Interviewer: What surface does the binder cover?

Designer: A patch of strands and loops, bordered by helices, on an HTH crp-type domain-containing protein from Spirochaetota. It has a largely hydrophobic centre and charged edges.

Interviewer: The target sequence is: MIGDFQKSIVIESAETKILNYLKWVSIKHGQIKSGVFMIPRRHTQEEIADFLSLSRETVTKTMHHLKETGILTSISKDHYFADKELFEQKLSTIGGLVGLYGTDE

The starting 66-residue minibinder is: SERRRLELGYQIAATQIAIRRLLARIGSAEFEREFRDLDDRAPGMPQEEALRRYRALLARVEAAAQ

Predicted starting complex, target first:
Amino acid sequence: MIGDFQKSIVIESAETKILNYLKWVSIKHGQIKSGVFMIPRRHTQEEIADFLSLSRETVTKTMHHLKETGILTSISKDHYFADKELFEQKLSTIGGLVGLYGTDE
Amino acid sequence: SERRRLELGYQIAATQIAIRRLLARIGSAEFEREFRDLDDRAPGMPQEEALRRYRALLARVEAAAQ
Repeated sequence: MIGDFQKSIVIESAETKILNYLKWVSIKHGQIKSGVFMIPRRHTQEEIADFLSLSRETVTKTMHHLKETGILTSISKDHYFADKELFEQKLSTIGGLVGLYGTDE
Repeated sequence: SERRRLELGYQIAATQIAIRRLLARIGSAEFEREFRDLDDRAPGMPQEEALRRYRALLARVEAAAQ
């Protein structure tokens, strides 16, 4: 209830937008193994920027930041690799689609 | 192959996660510098080599954490 209210009035940061994008891709196409989310890279940085109304530079910088914090452990040509536990914890704090990951474990 | 690259990728990621969690517990600046240095160099090496180096670092951090 309170989370719904906050979600309705919050202007999403670039980080929140990108985390929700990664969650959406992970739900549709992701795989989990050994505590790692393997999230296929379905879109170019420019396409992601267009989807999220961000500059390409902002998307690149934000992905780098997620890597520095450990939420993304690495970014390869084909996949983002995420720490499942940190990724789900972060998603729960930003008011995203809580429950798909944090309640089934 | 694509499958092999993915398998190495998640094995590297799982090893990185284990290292990061141990370092958060023991707080060694020396190991943190080693981990960061390896993170900087790993994209420029074959995945098999990167995995070997991360596993070697994990073993050393585990020994230090006891």

How do they meet?

Designer: Through the binder's first helix. Its L6, Y10 and A13 cover the target's V36, M38 and F81, while its R5 and R21 form salt bridges on either side. All structures and binding outcomes here are computational estimates, and none has been measured.

Interviewer: What does A13S do?

Designer: Predicted binding is stronger. In the first helix, serine keeps alanine's packing against the target's V36 and F81 and adds a hydrogen bond to its T73. The hydroxyl probably helps by finding a partner while adding little bulk. This becomes the working design.

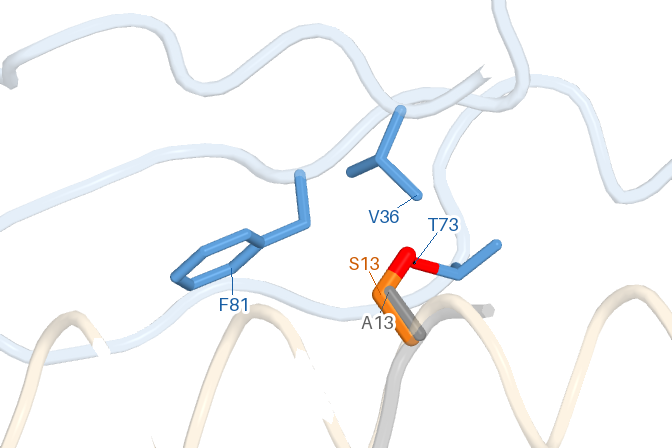
A13S beside the target's V36, T73 and F81, with the old side chain gray, the new one orange and target residues blue. In every panel, a dashed line is a polar contact in that particular model; only those that persist from model to model count as bonds in the text.

Interviewer: And L6T?

Designer: Predicted binding is about the same. Leucine packs against the target's M38, H79 and F81. The shorter threonine keeps only H79 but hydrogen-bonds to it, and the binder's E2 now touches the target's D78. The gains may offset the lost packing. L6 stays.

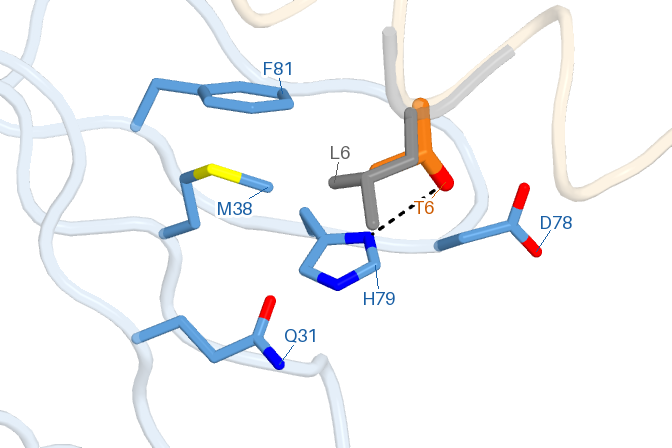
L6T with the target's Q31, M38, D78, H79 and F81.

Interviewer: What about E2R/A14L?

Designer: The pair strengthens predicted binding. Arginine removes a negative charge near the target's D78, though it only grazes that residue here. Leucine packs against the target's V36, which alanine scarcely reaches. The binder's R5 also no longer sits close to the target's like-charged K77. Neither mutation can be credited alone, and both join the working design.

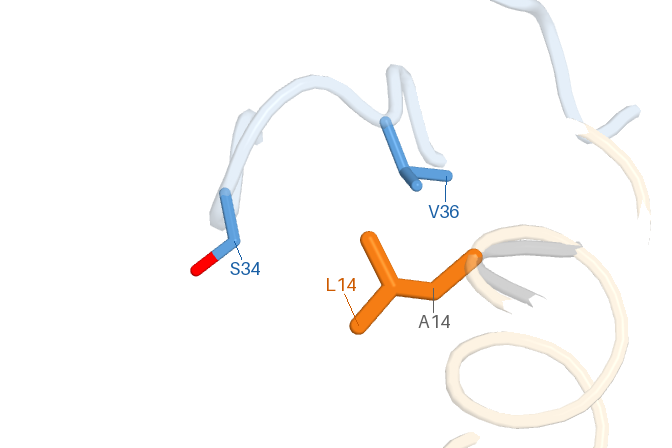
A14L near the target's S34 and V36.

Interviewer: How does Q16N fare?

Designer: Predicted binding is stronger again. Both amides pack against the target's T73, but the shorter one may let the binder settle differently. In the binder's second helix, R36 gains a hydrogen bond to the target's E68 backbone, and D39 a salt bridge to its K67. Meanwhile, the binder's E7 loses its salt bridge to the target's K33, and S13 its packing on the target's F81. N16 is carried forward.

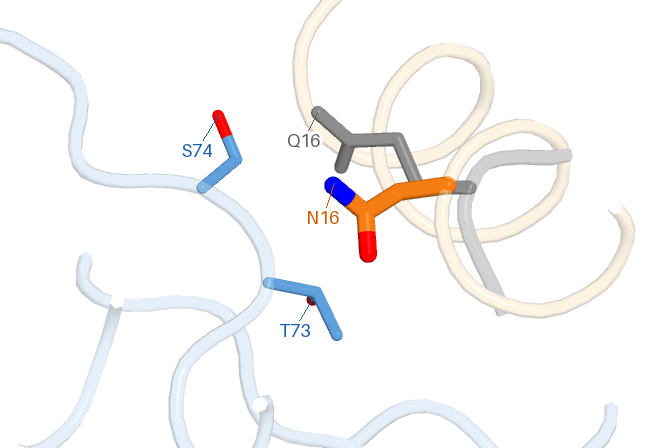
Q16N beside the target's T73 and S74.

Interviewer: What happens with R5K/S13H?

Designer: Predicted binding is far weaker, with no reliable bound arrangement. Lysine keeps the charge that pairs with the target's D78, but has less reach. Histidine puts a ring where serine fits against the target's V36 and T73. Crowding is plausible, though either mutation could be responsible. Both are dropped.

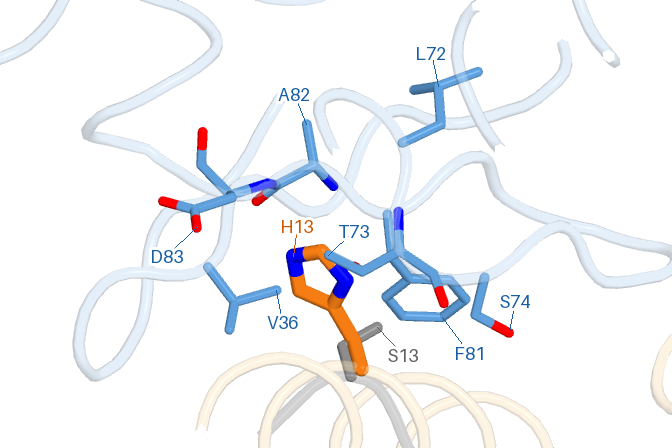
S13H overlaid on the earlier pose, with the target's V36, L72, T73, S74, F81, A82 and D83.

Interviewer: And Q47R, in the third helix?

Designer: It makes predicted binding much weaker, and the model cannot place the binder confidently. Glutamine only brushes the target's S76, so lost contacts don't explain this. A long positive side chain might be unwelcome near the target's K77. Q47 remains.

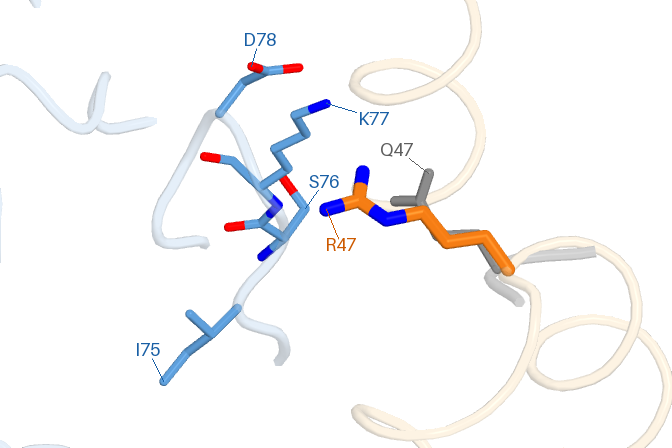
Q47R laid onto the earlier pose, near the target's I75, S76, K77 and D78.

Interviewer: What does N16D give?

Designer: Far weaker predicted binding. Aspartate still packs against the target's T73, while the binder's R36 loses its hydrogen bond to the target's E68 backbone. Since the two side chains are similar in size, the likely cost is a negative charge partly shielded from water. The working design keeps asparagine.

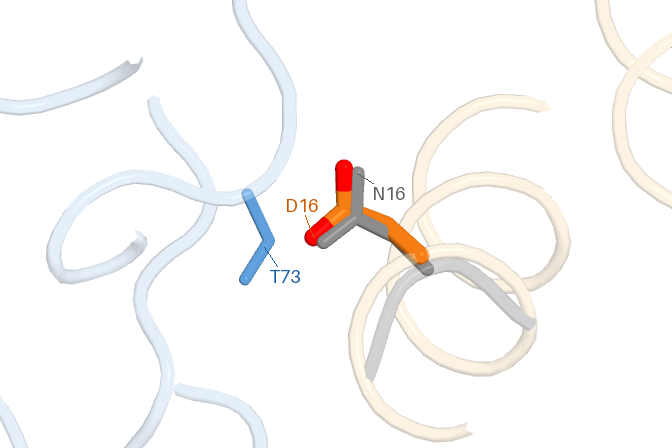
N16D against the target's T73.

Interviewer: How about L14K/R21F?

Designer: Predicted binding becomes much weaker, and no dependable complex emerges. Lysine brings a charge to where leucine covers the target's hydrophobic V36, and phenylalanine cannot reproduce arginine's salt bridge to the target's E85. Either could hurt, and neither is kept.

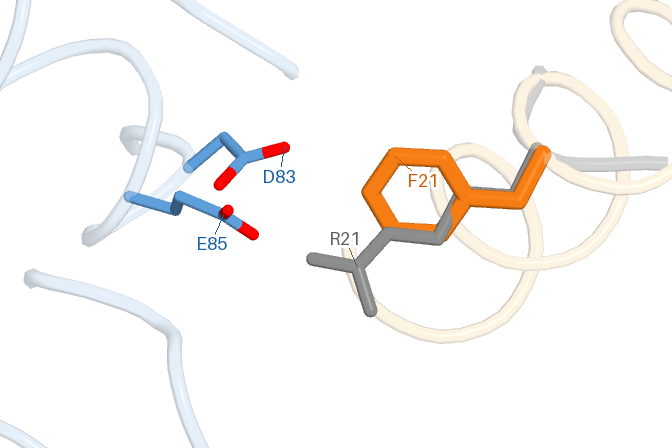
R21F superimposed on the earlier pose, beside the target's D83 and E85.

Interviewer: And I17W?

Designer: Predicted binding is far weaker, leaving the binder's placement uncertain. Isoleucine rests against the target's T73 and D83. Tryptophan's rigid double ring probably needs more room than that spot offers, so I17 stays.

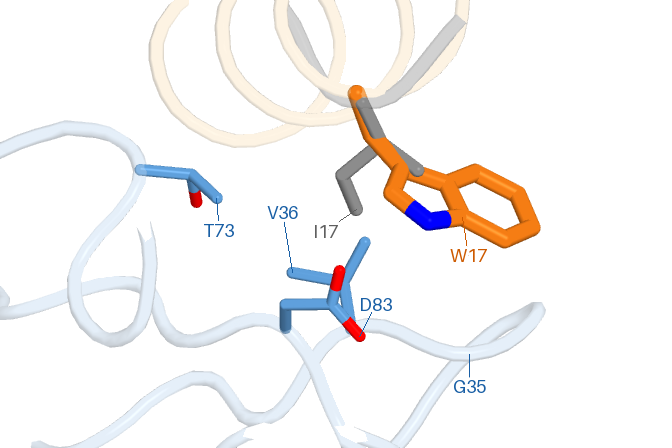
I17W overlaid on the earlier pose, among the target's G35, V36, T73 and D83.

Interviewer: What comes of R5G?

Designer: Weaker predicted binding. The salt bridge to the target's D78 disappears, and glycine makes no lasting contact. Its flexibility may also loosen the helix. The binder's E7 regains its bridge to the target's K33, apparently without making up the loss. Arginine is retained.

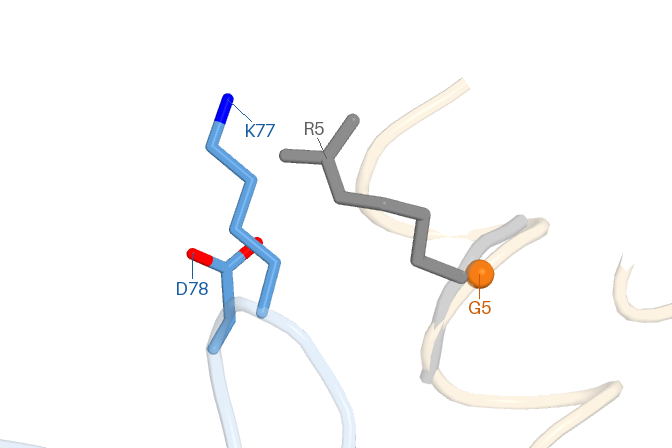
R5G near the target's K77 and D78.

Interviewer: What about R36K?

Designer: Predicted binding is essentially unchanged. Lysine just skims the target's E68, losing arginine's hydrogen bond to that backbone, and the binder's R20 loses its bond to the target's K67 backbone. That suggests these peripheral bonds are individually dispensable. The working design keeps R36.

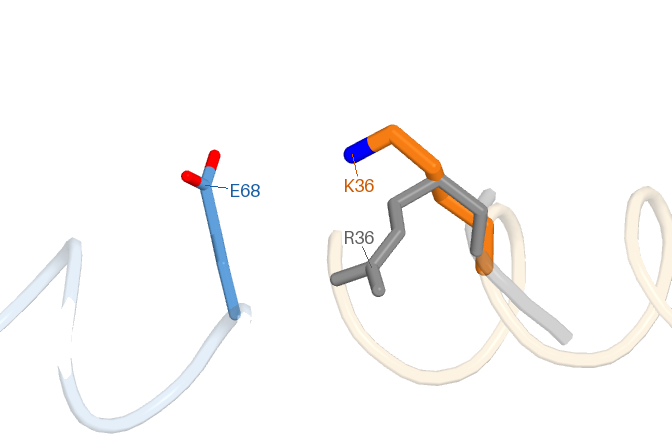
R36K beside the target's E68.

Interviewer: And E7D?

Designer: Predicted binding stays about level. Glutamate hardly reaches the target's K33 in the working design, and the shorter aspartate has no consistent contact, so there seems little to lose. E7 remains.

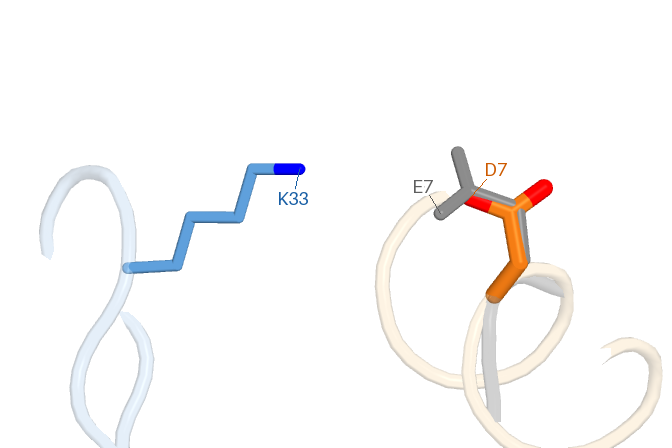
E7D near the target's K33.

Interviewer: How does Q47Y turn out?

Designer: Predicted binding is weaker. Tyrosine makes more contact than glutamine, packing against the target's S76 and hydrogen-bonding to its K77 backbone. The binder's S13 also regains the target's F81, although R36 loses its backbone bond. These contacts don't readily explain the decline. Both replacements at 47 are larger than glutamine, so bulk may matter. Tyrosine is dropped.

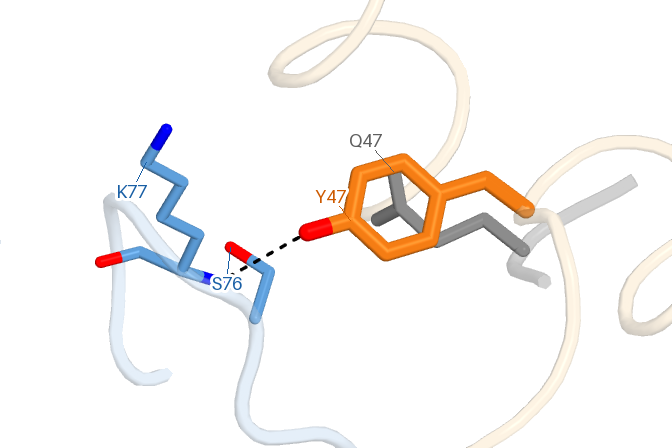
Q47Y with the target's S76 and K77.

Interviewer: What does L14M do?

Designer: It leaves predicted binding much as it is. Methionine covers the target's V36, as leucine does, and also reaches its S34. The binder's E7 salt bridge returns while its R36 hydrogen bond goes. Either hydrophobic side chain seems adequate, and L14 stays.

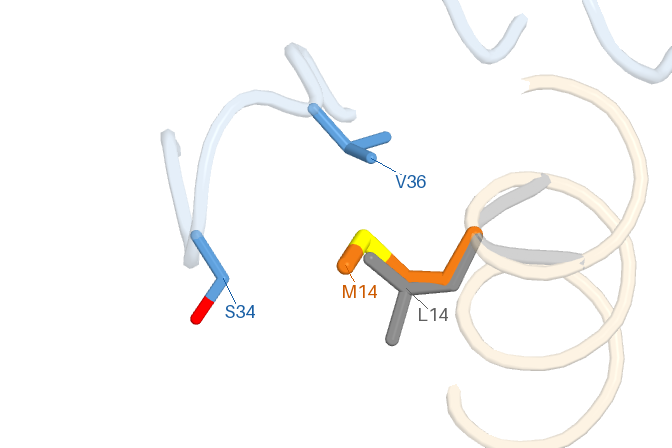
L14M beside the target's S34 and V36.

Interviewer: And R5Q/R20D?

Designer: Predicted binding is much weaker, with no trustworthy docking position. Glutamine cannot form the salt bridge to the target's D78. The binder's R20 lies against the target's G70 and hydrogen-bonds to its K67 backbone, whereas aspartate is short and cannot donate such a bond. The pair is discarded.

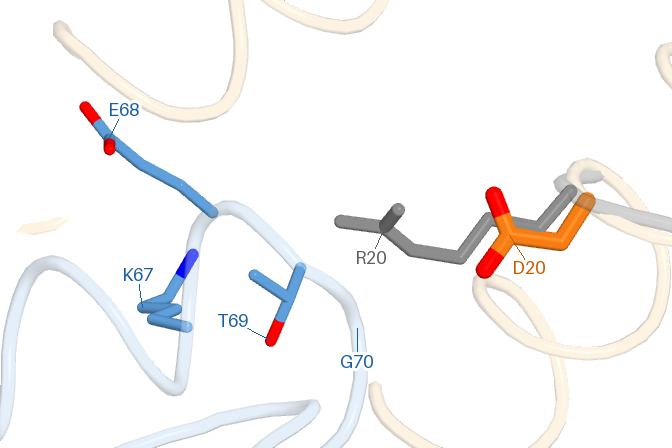
R20D laid onto the earlier pose, with the target's K67, E68, T69 and G70.

Interviewer: What about R5Q alone?

Designer: Predicted binding is weaker, though less drastically. Glutamine only grazes the target's K77 and D78, and the binder's R36 loses its backbone bond. As with glycine, the missing salt bridge is the likely cost. The comparison also suggests that R20D adds harm of its own in the pair. R5 stays.

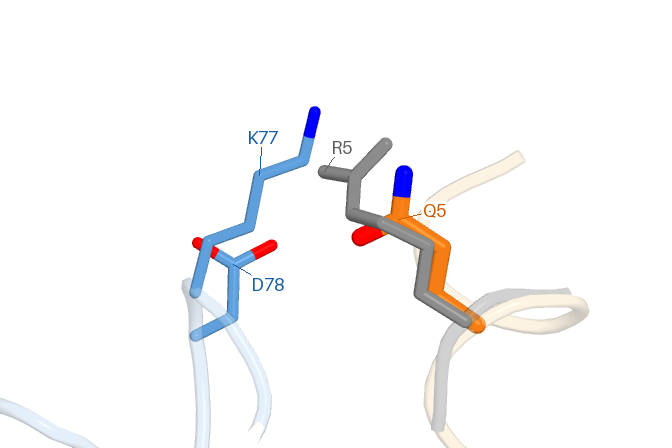
R5Q near the target's K77 and D78.

Interviewer: How does E7P/R20F fare?

Designer: Far weaker predicted binding results, without a convincing complex. The binder's E7 makes little contact, but proline there could disrupt the main binding helix. Phenylalanine cannot replace R20's hydrogen bond to the target's K67 backbone and may fit poorly against its G70. The effects can't be separated, and neither mutation is adopted.

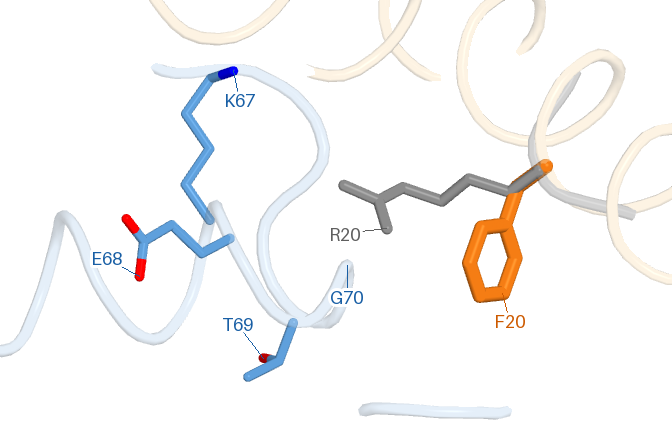
R20F superimposed on the earlier pose, beside the target's K67, E68, T69 and G70.

Interviewer: And G9V/Y10W?

Designer: Predicted binding is much weaker. Valine packs against the target's F81, which glycine barely meets. Tryptophan keeps tyrosine's packing on the target's K33, S34, V36 and M38, but exchanges a hydrogen bond to S34 for one to the K33 backbone.

Elsewhere, the binder's E7, S13 and L14 gain contacts, while its L6 loses the target's M38, N16 loses the target's T73, and R36 loses its backbone bond. The added bulk may shift the helix, though neither mutation can be singled out. Both are left behind.

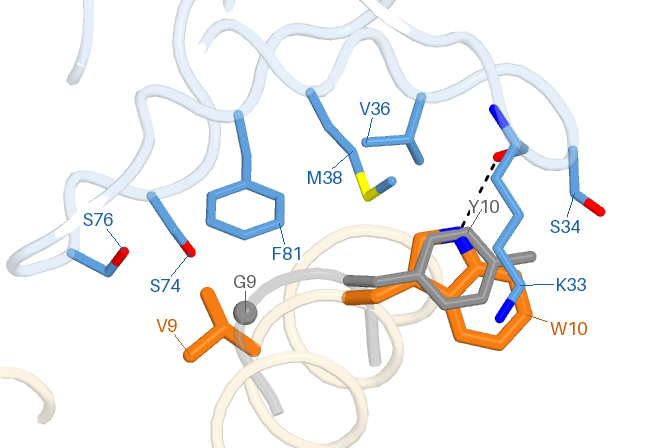
G9V/Y10W with the target's K33, S34, V36, M38, S74, S76 and F81.

Interviewer: Which design is best overall?

Designer: The one carrying E2R/A13S/A14L/Q16N. Its predicted binding is far stronger than the starting design's, and its interface is modelled with confidence.

Its sequence is: SRRRRLELGYQISLTNIAIRRLLARIGSAEFEREFRDLDDRAPGMPQEEALRRYRALLARVEAAAQ

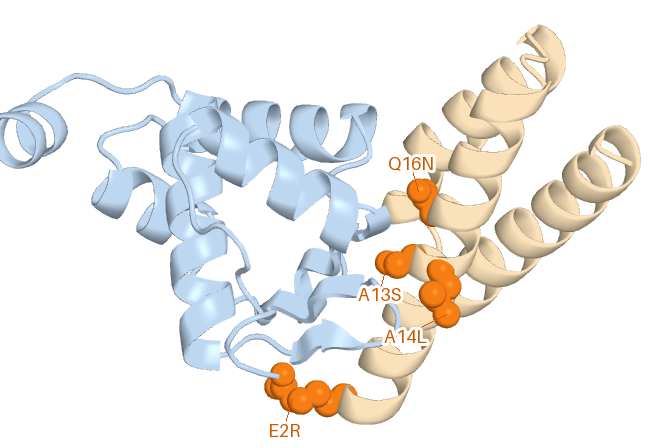
The final complex, with the target pale blue, the binder pale orange and side chains that differ from the start as orange spheres.

Interviewer: So what does this target want from a binder?

Designer: The predictions favor a helix lying closely across the target's V36, M38, T73 and F81. On the binder, L6 and Y10 supply packing, with leucine or methionine at 14 and a compact isoleucine at 17. Facing the target's T73, they favor small, neutral polar side chains: serine at 13 and asparagine at 16.

At the edges, arginines complement the target's acids. In the final model, the binder's R2 and R5 both pair with the target's D78, and R21 with its E85, with the clearest evidence for R5. The binder's R20 meets the target's K67 backbone, and D39 pairs with that lysine's charge. Conservative changes at binder positions 7 and 36 matter little.

The predictions argue against a negative charge at 16 or 20, a neutral residue at 5, and bulky replacements at 17 or 47. With less certainty, because the mutations come in pairs, they also discourage enlarging 9, 10 or 13, charging 14, removing the charge at 21, or putting proline in the binding helix.